User: How can a small binder grip helices whose oily side chains lie among charged and polar ones? The target is a ParD family antitoxin from a type II toxin-antitoxin system of Cyanobacteriota.

Target sequence: MNITLKPEQEKIVQTLLASGKFKNVDEVIQAALHLLEEDDREYQQWMIETRAKVEEGIASLERGEGIDGETFVNQLLTKFKQAREAQQ

Starting minibinder: SKEEVKRFEQIFAQSLHNVMKKEEPDLQEKADIAKLIIKKDKEEKLPPEYQEVIDKAKEMKEILEDILN

The predicted pose of the binder on its target:
């Protein structure tokens, strides 16, 4: 795969080179790609962990441990609004 | 249907309830659950009758992010 940087992209790369953090353009590109991979990996882990919490909620419902959903959500919203106001 | 929307909100509530069993509630965990509920609407374009529950999730996310900042 070959790519040609647009003028705006070239300007960003040159600014990063001027910072002194990178030896050459290859280092800039490699660092950018590694950051993107890290962000994607962190997002995928977040999805896995958060879905597991929702799946545990579904399992709890199937065990007959259900609560009144509308009442509970409304109570939490009120509680969190009050907590935000108290942070002043 | 109304029954499906009621169960959807019950799943939202039960997930929140289960993470609150911890000694000190993690506000980020509740914000994450709300974000996942909102994401389901964006990906599946849930019918209009789900909108009230989605709006509650959006409001909860915004409040919790304000607290966490």
């Amino acid at each position: 795969m070959n790519i040609t940087l647009k003028p705006e992209q070239e300007k960003i790369v040159q600014t990063l080179l001027a910072s002194g953090k990178f030896k050459n353009v290859d280092e800039v590109i490699q660092a950018a790609l590694h950051l993107l991979e890290e962000d994607d990996r962190e997002y995928q882990q977040w999805m896995i962990e958060t879905r597991a919490k929702v799946e545990e909620g579904i399992a709890s419902l199937e065990r007959g441990e259900g609560i009144d959903g509308e009442t509970f959500v409304n109570q939490l919203l009120t509680k969190f609004k009050q907590a935000r106001e108290a942070q002043q | 249907s109304k029954e499906e929307v009621k169960r959807f909100e019950q799943i939202f509530a039960q997930s929140l309830h289960n993470v609150m069993k911890k000694e000190e509630p993690d506000l980020q965990e509740k914000a994450d659950i709300a974000k996942l509920i909102i994401k389901k609407d964006k990906e599946e374009k849930l019918p209009p009758e789900y909108q009230e529950v989605i709006d509650k999730a959006k409001e909860m996310k915004e409040i919790l992010e304000d607290i966490l900042n």

Model: It has to cover the nonpolar surface while leaving polar groups a partner or access to water. All structures and binding outcomes here are computed predictions, not experimental measurements. Each variant is compared with its parent, the best design so far.

User: In the binder's third helix, Ile63 rests against target Phe80, Lys81 and Arg84. What does p.Ile63Gln do?

Model: Predicted affinity is lower, so the parent stays. The variant has no reliable pose, but a polar amide probably suits that aromatic ring and the neighboring hydrocarbon stems poorly.

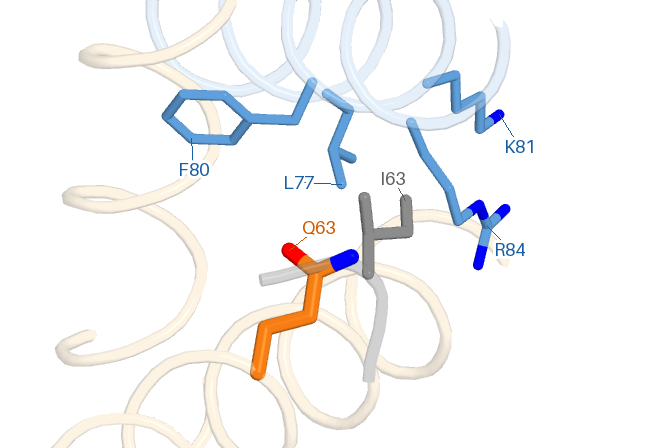
p.Ile63Gln overlaid on the parent's pose near target Phe80, Lys81 and Arg84, with the old side chain gray, the new one orange and target residues blue. Only one of the repeated predictions is pictured each time, with dashes for its possible hydrogen bonds; the text goes by what most predictions agree on, which may be fewer bonds.

User: What about p.Leu36Tyr with p.Ile37Phe in the second helix? Leu36 touches target Met47, Thr50, Arg51 and Val54, while Ile37 has no consistent partner.

Model: Computed binding goes up, and this variant becomes the parent. Tyr36 keeps the same neighbors, Phe37 reaches target Val54, and binder Lys39 now also leans on target Tyr43. The larger rings may fill the interface better, though neither replacement can be credited alone.

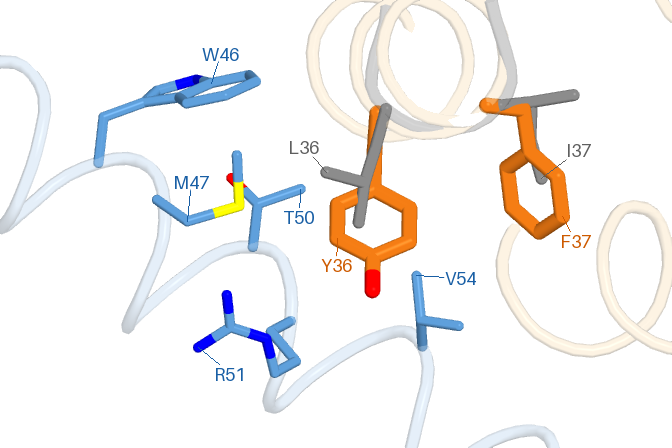
p.Leu36Tyr and p.Ile37Phe beside target Met47, Thr50, Arg51 and Val54.

User: Binder Gln14 lies against target Gly57, Ser60 and Leu61, hydrogen bonding to Ser60 and the backbone of Glu65 and Ile67. Binder Lys39 touches target Met47 and hydrogen bonds to Tyr43. How does p.Gln14Asn with p.Lys39Leu fare?

Model: It is predicted to bind far more weakly and is dropped. No dependable pose emerges. Asparagine may be too short to reach the backbone, and leucine's side chain cannot hydrogen bond, but this pair does not separate their effects.

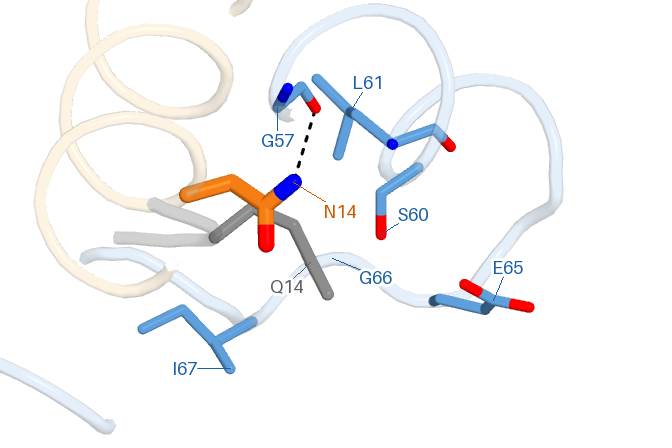
p.Gln14Asn near target Ser60, Leu61, Glu65 and Ile67.

User: And p.Leu27Met, where the second helix only grazes target Phe80?

Model: This variant is superior by the score and is carried forward. Met27 has no steady target contact here. Binder Asn18 takes over the hydrogen bond to target Ser60 from Gln14, which also loses its bond to the target's Glu65 backbone. These shifts do not clearly explain the gain.

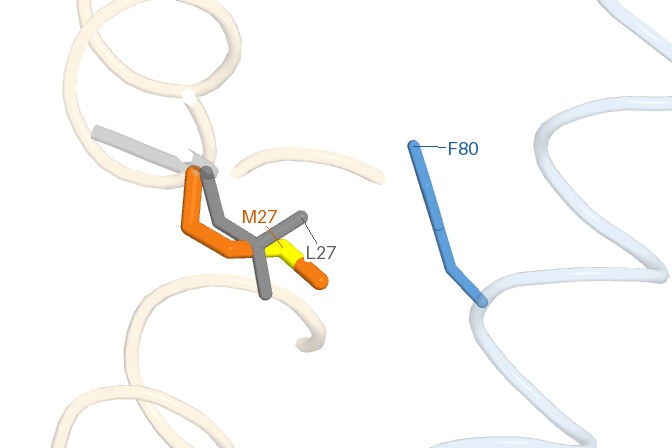
p.Leu27Met beside target Phe80.

User: What happens with p.Lys39Leu alone, at the contact with target Tyr43 and Met47?

Model: Computed binding goes down sharply, so Lys39 stays. The model cannot place this variant with confidence. Losing the hydrogen bond to Tyr43 may contribute, at least in this sequence background.

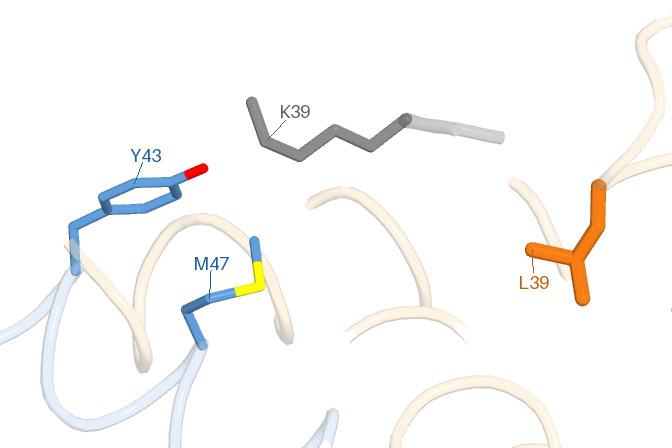
p.Lys39Leu overlaid on the parent's pose near target Tyr43 and Met47.

User: Binder Tyr36 covers target Met47, Thr50, Arg51 and Val54. What follows from p.Tyr36Lys?

Model: By the model, the variant is much less likely to bind, and it is set aside. Its pose is uncertain. Leucine and tyrosine both offer uncharged bulk, whereas lysine would bring a positive charge to a largely nonpolar patch beside Arg51, a plausible cause.

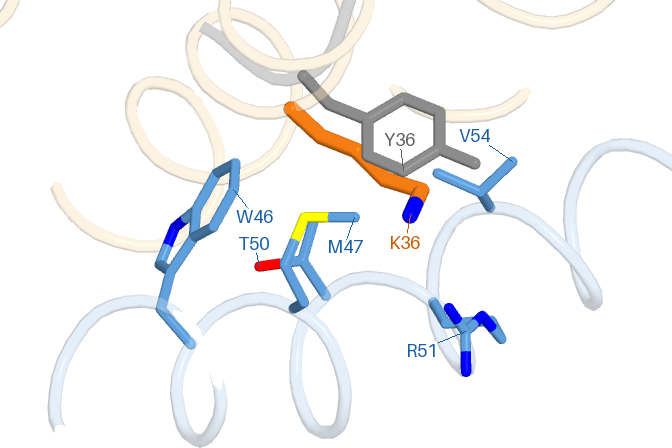
p.Tyr36Lys among target Met47, Thr50, Arg51 and Val54.

User: In the first helix, Glu9 meets target Gly69 and Glu70, despite sharing the latter's charge. What about p.Glu9Asp?

Model: Predicted affinity is far lower, and Glu9 remains. Asp9 holds no steady contact. Binder Ala13 and Met60 also lose touch with target Phe72 and Phe80, respectively, although polar contacts appear elsewhere, including a salt bridge from binder Arg7 to target Glu62. With charge unchanged, aspartate's shorter reach or weaker helix preference may be responsible.

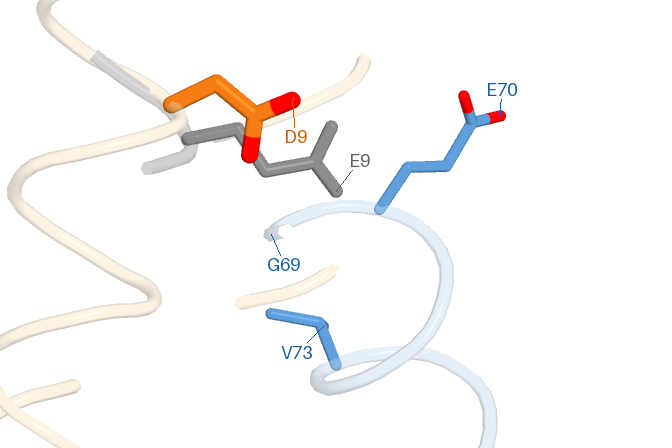
p.Glu9Asp near target Gly69, Glu70 and Val73.

User: Suppose p.Lys39Leu comes with p.Asp41Met. Lys39 engages target Tyr43 and Met47, while Asp41 has no regular target partner.

Model: Computed binding is about the same, so the parent stays. Leu39 now lies against target Trp46, and Met41 makes no lasting contact. Since p.Lys39Leu alone is so costly in this parent, p.Asp41Met appears to compensate, perhaps by stabilizing the helix. The hydrogen bond to Tyr43 therefore seems dispensable in some settings.

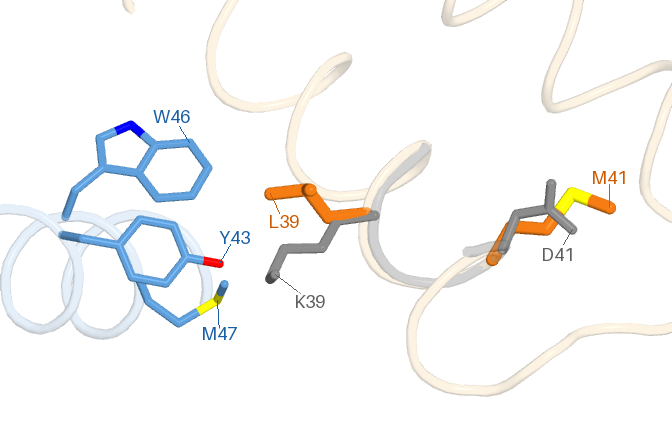
p.Lys39Leu and p.Asp41Met with target Tyr43, Trp46 and Met47.

User: Lys30, in the binder's second helix, leans on target Phe80. How does p.Lys30Val do?

Model: It is predicted to bind more tightly and becomes the parent. Val30 still meets Phe80, and binder Ile67 gains contact with target Gln87, while the first helix loses contacts with target Lys53 and Val54. A compact, uncharged side chain probably suits the aromatic ring better.

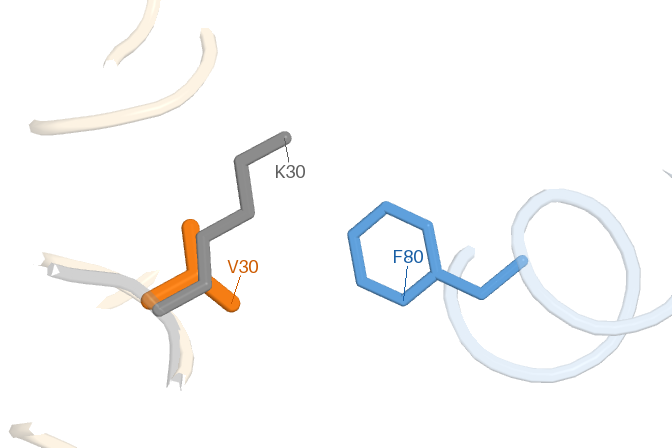
p.Lys30Val beside target Phe80.

User: What of p.Gln10Lys? Binder Gln10 touches target Leu61 and hydrogen bonds to the target's Ile67 backbone.

Model: Predicted affinity barely moves, and Gln10 is retained. Lys10 preserves those interactions, suggesting that either long hydrogen bond donor serves.

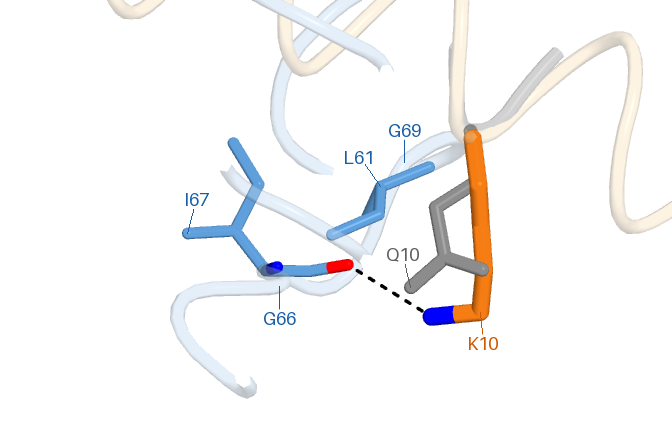
p.Gln10Lys near target Leu61 and Ile67.

User: The binder's own Ile67, near its end, contacts target Ala83, Arg84 and Gln87, with a backbone hydrogen bond to Gln87. What does p.Ile67Met change?

Model: The variant is level by the score and is not kept. Met67 covers the same residues without that hydrogen bond, so the bond may contribute little.

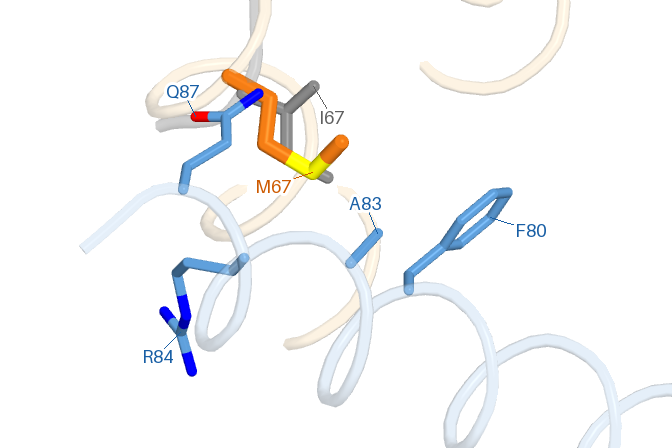
p.Ile67Met beside target Ala83, Arg84 and Gln87.

User: And p.Glu43Ile, where the second helix just brushes target Tyr43?

Model: Computed binding holds steady, leaving the parent in place. Ile43 finds no stable partner, so its nonpolar surface probably goes unused by the target.

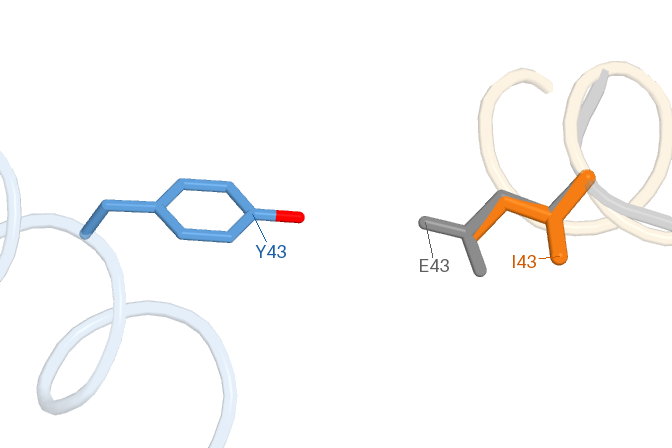
p.Glu43Ile near target Tyr43.

User: His17, in the first helix, sits against target Ile67 and Phe72. How does p.His17Phe compare?

Model: It is predicted to bind about as tightly, so His17 stays. Phe17 has the same partners, and either flat ring seems adequate.

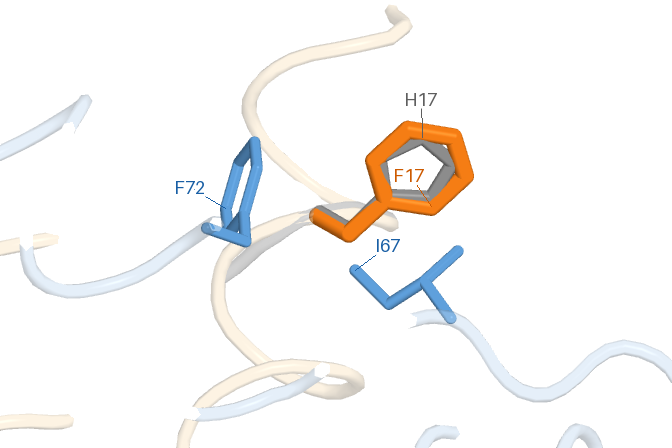
p.His17Phe beside target Ile67 and Phe72.

User: Back at binder Glu43 and its glancing contact with target Tyr43, what about p.Glu43Asp?

Model: Predicted affinity is essentially unchanged, and so the parent stands. Like isoleucine, aspartate makes no steady contact, which suggests a peripheral position.

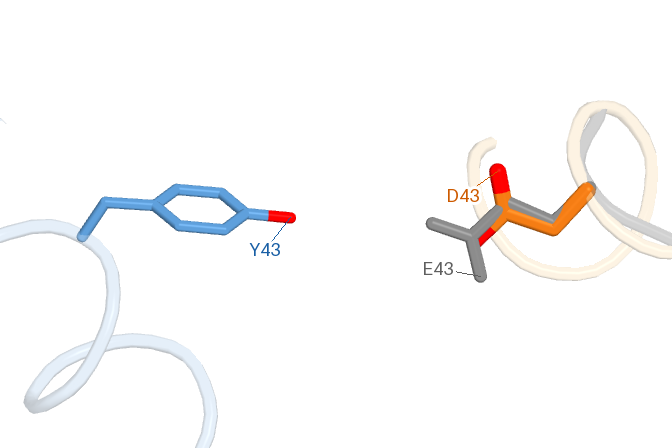
p.Glu43Asp near target Tyr43.

User: What if p.Ala13Gly accompanies p.Ile67Leu? Binder Ala13 touches target Gly69 and Phe72, and binder Ile67 meets target Ala83, Arg84 and Gln87.

Model: By the model, the pair is about as likely to bind, and neither replacement is kept. Gly13 only skims the target, while Leu67 retains Ala83 and Arg84. New contacts from binder Gln14 to target Gly66 and binder Leu16 to target Phe72 may offset the missing methyl group.

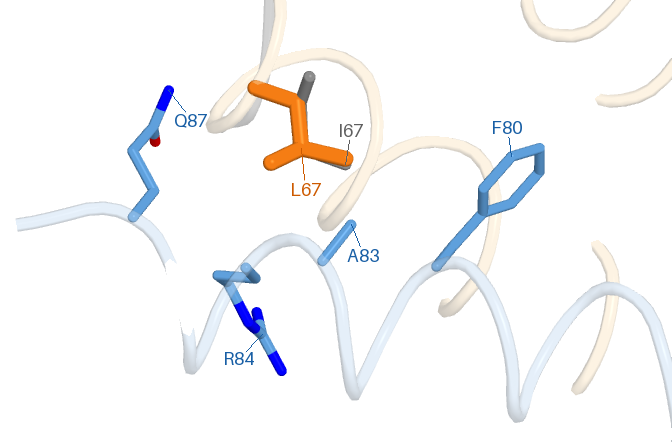
p.Ile67Leu, from the paired variant, near target Ala83, Arg84 and Gln87.

User: And p.Ile67Leu alone, against that same target patch?

Model: Computed binding is again similar, so isoleucine remains. Leu67 touches target Ala83, Arg84 and Gln87 without the backbone hydrogen bond. The patch apparently accepts several nonpolar shapes.

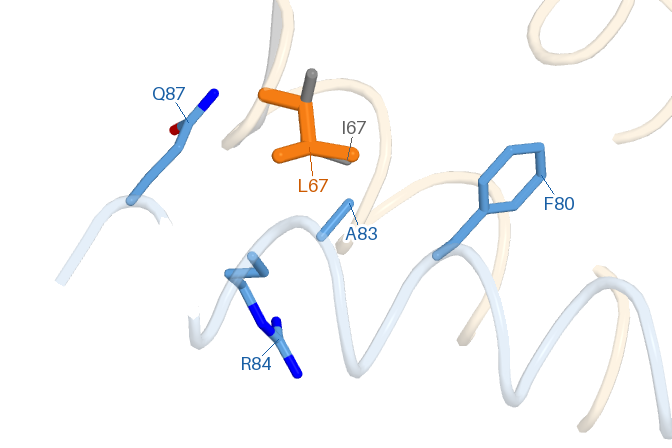
p.Ile67Leu with target Phe80, Ala83, Arg84 and Gln87.

User: Binder Asn18 hydrogen bonds to target Ser60. What comes of p.Asn18Leu?

Model: The variant roughly ties by the score and is not adopted. Leu18 rests on target Glu56 and Ser60, while binder Gln14 regains hydrogen bonds to Ser60 and the target's Glu65 backbone, possibly balancing the loss.

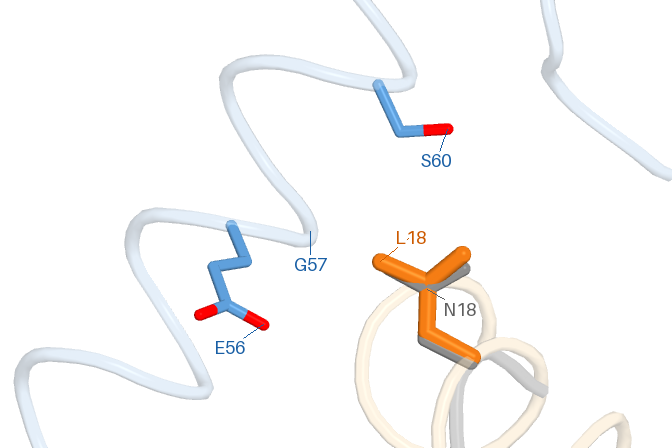
p.Asn18Leu beside target Glu56, Gly57 and Ser60.

User: Which design is best overall?

Model: The one combining p.Leu27Met, p.Lys30Val, p.Leu36Tyr and p.Ile37Phe. Its predicted affinity is far higher than the starting design's, and its interface is modelled confidently, with Met27 now touching target Phe80.

Final sequence: SKEEVKRFEQIFAQSLHNVMKKEEPDMQEVADIAKYFIKKDKEEKLPPEYQEVIDKAKEMKEILEDILN

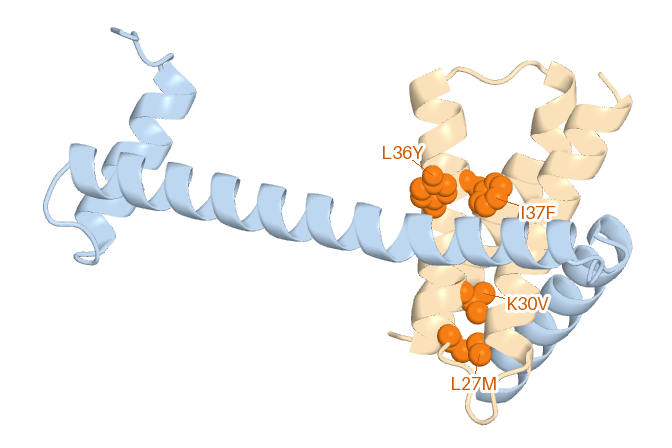
The whole final complex, with the target pale blue, the binder pale orange and side chains that differ from the start as orange spheres.

User: What does this target want from a binder?

Model: The predictions favor nonpolar cover around target Phe80, supplied by binder Met27, Val30, Met60, Ile63 and Leu64. They also favor uncharged bulk along the target stretch from Met47 to Val54, with binder Tyr36 and Phe37 the best pairing tried. In the modelled first helix, Phe12, Leu16 and Met20 cover the patch of target Phe72, Val73 and Leu76, though no variant tests them.

Around these patches, long polar side chains appear useful: binder Glu9 reaching target Gly69 and Glu70, Gln14 bonding to the target backbone, and Lys39 meeting target Tyr43. Binder positions 10, 17, 18, 43 and 67 tolerate the replacements tried without predicted gain. The predictions argue against a polar amide at 63, a positive charge at 36, a shorter acid at 9, and leucine at 39 unless methionine at 41 accompanies it.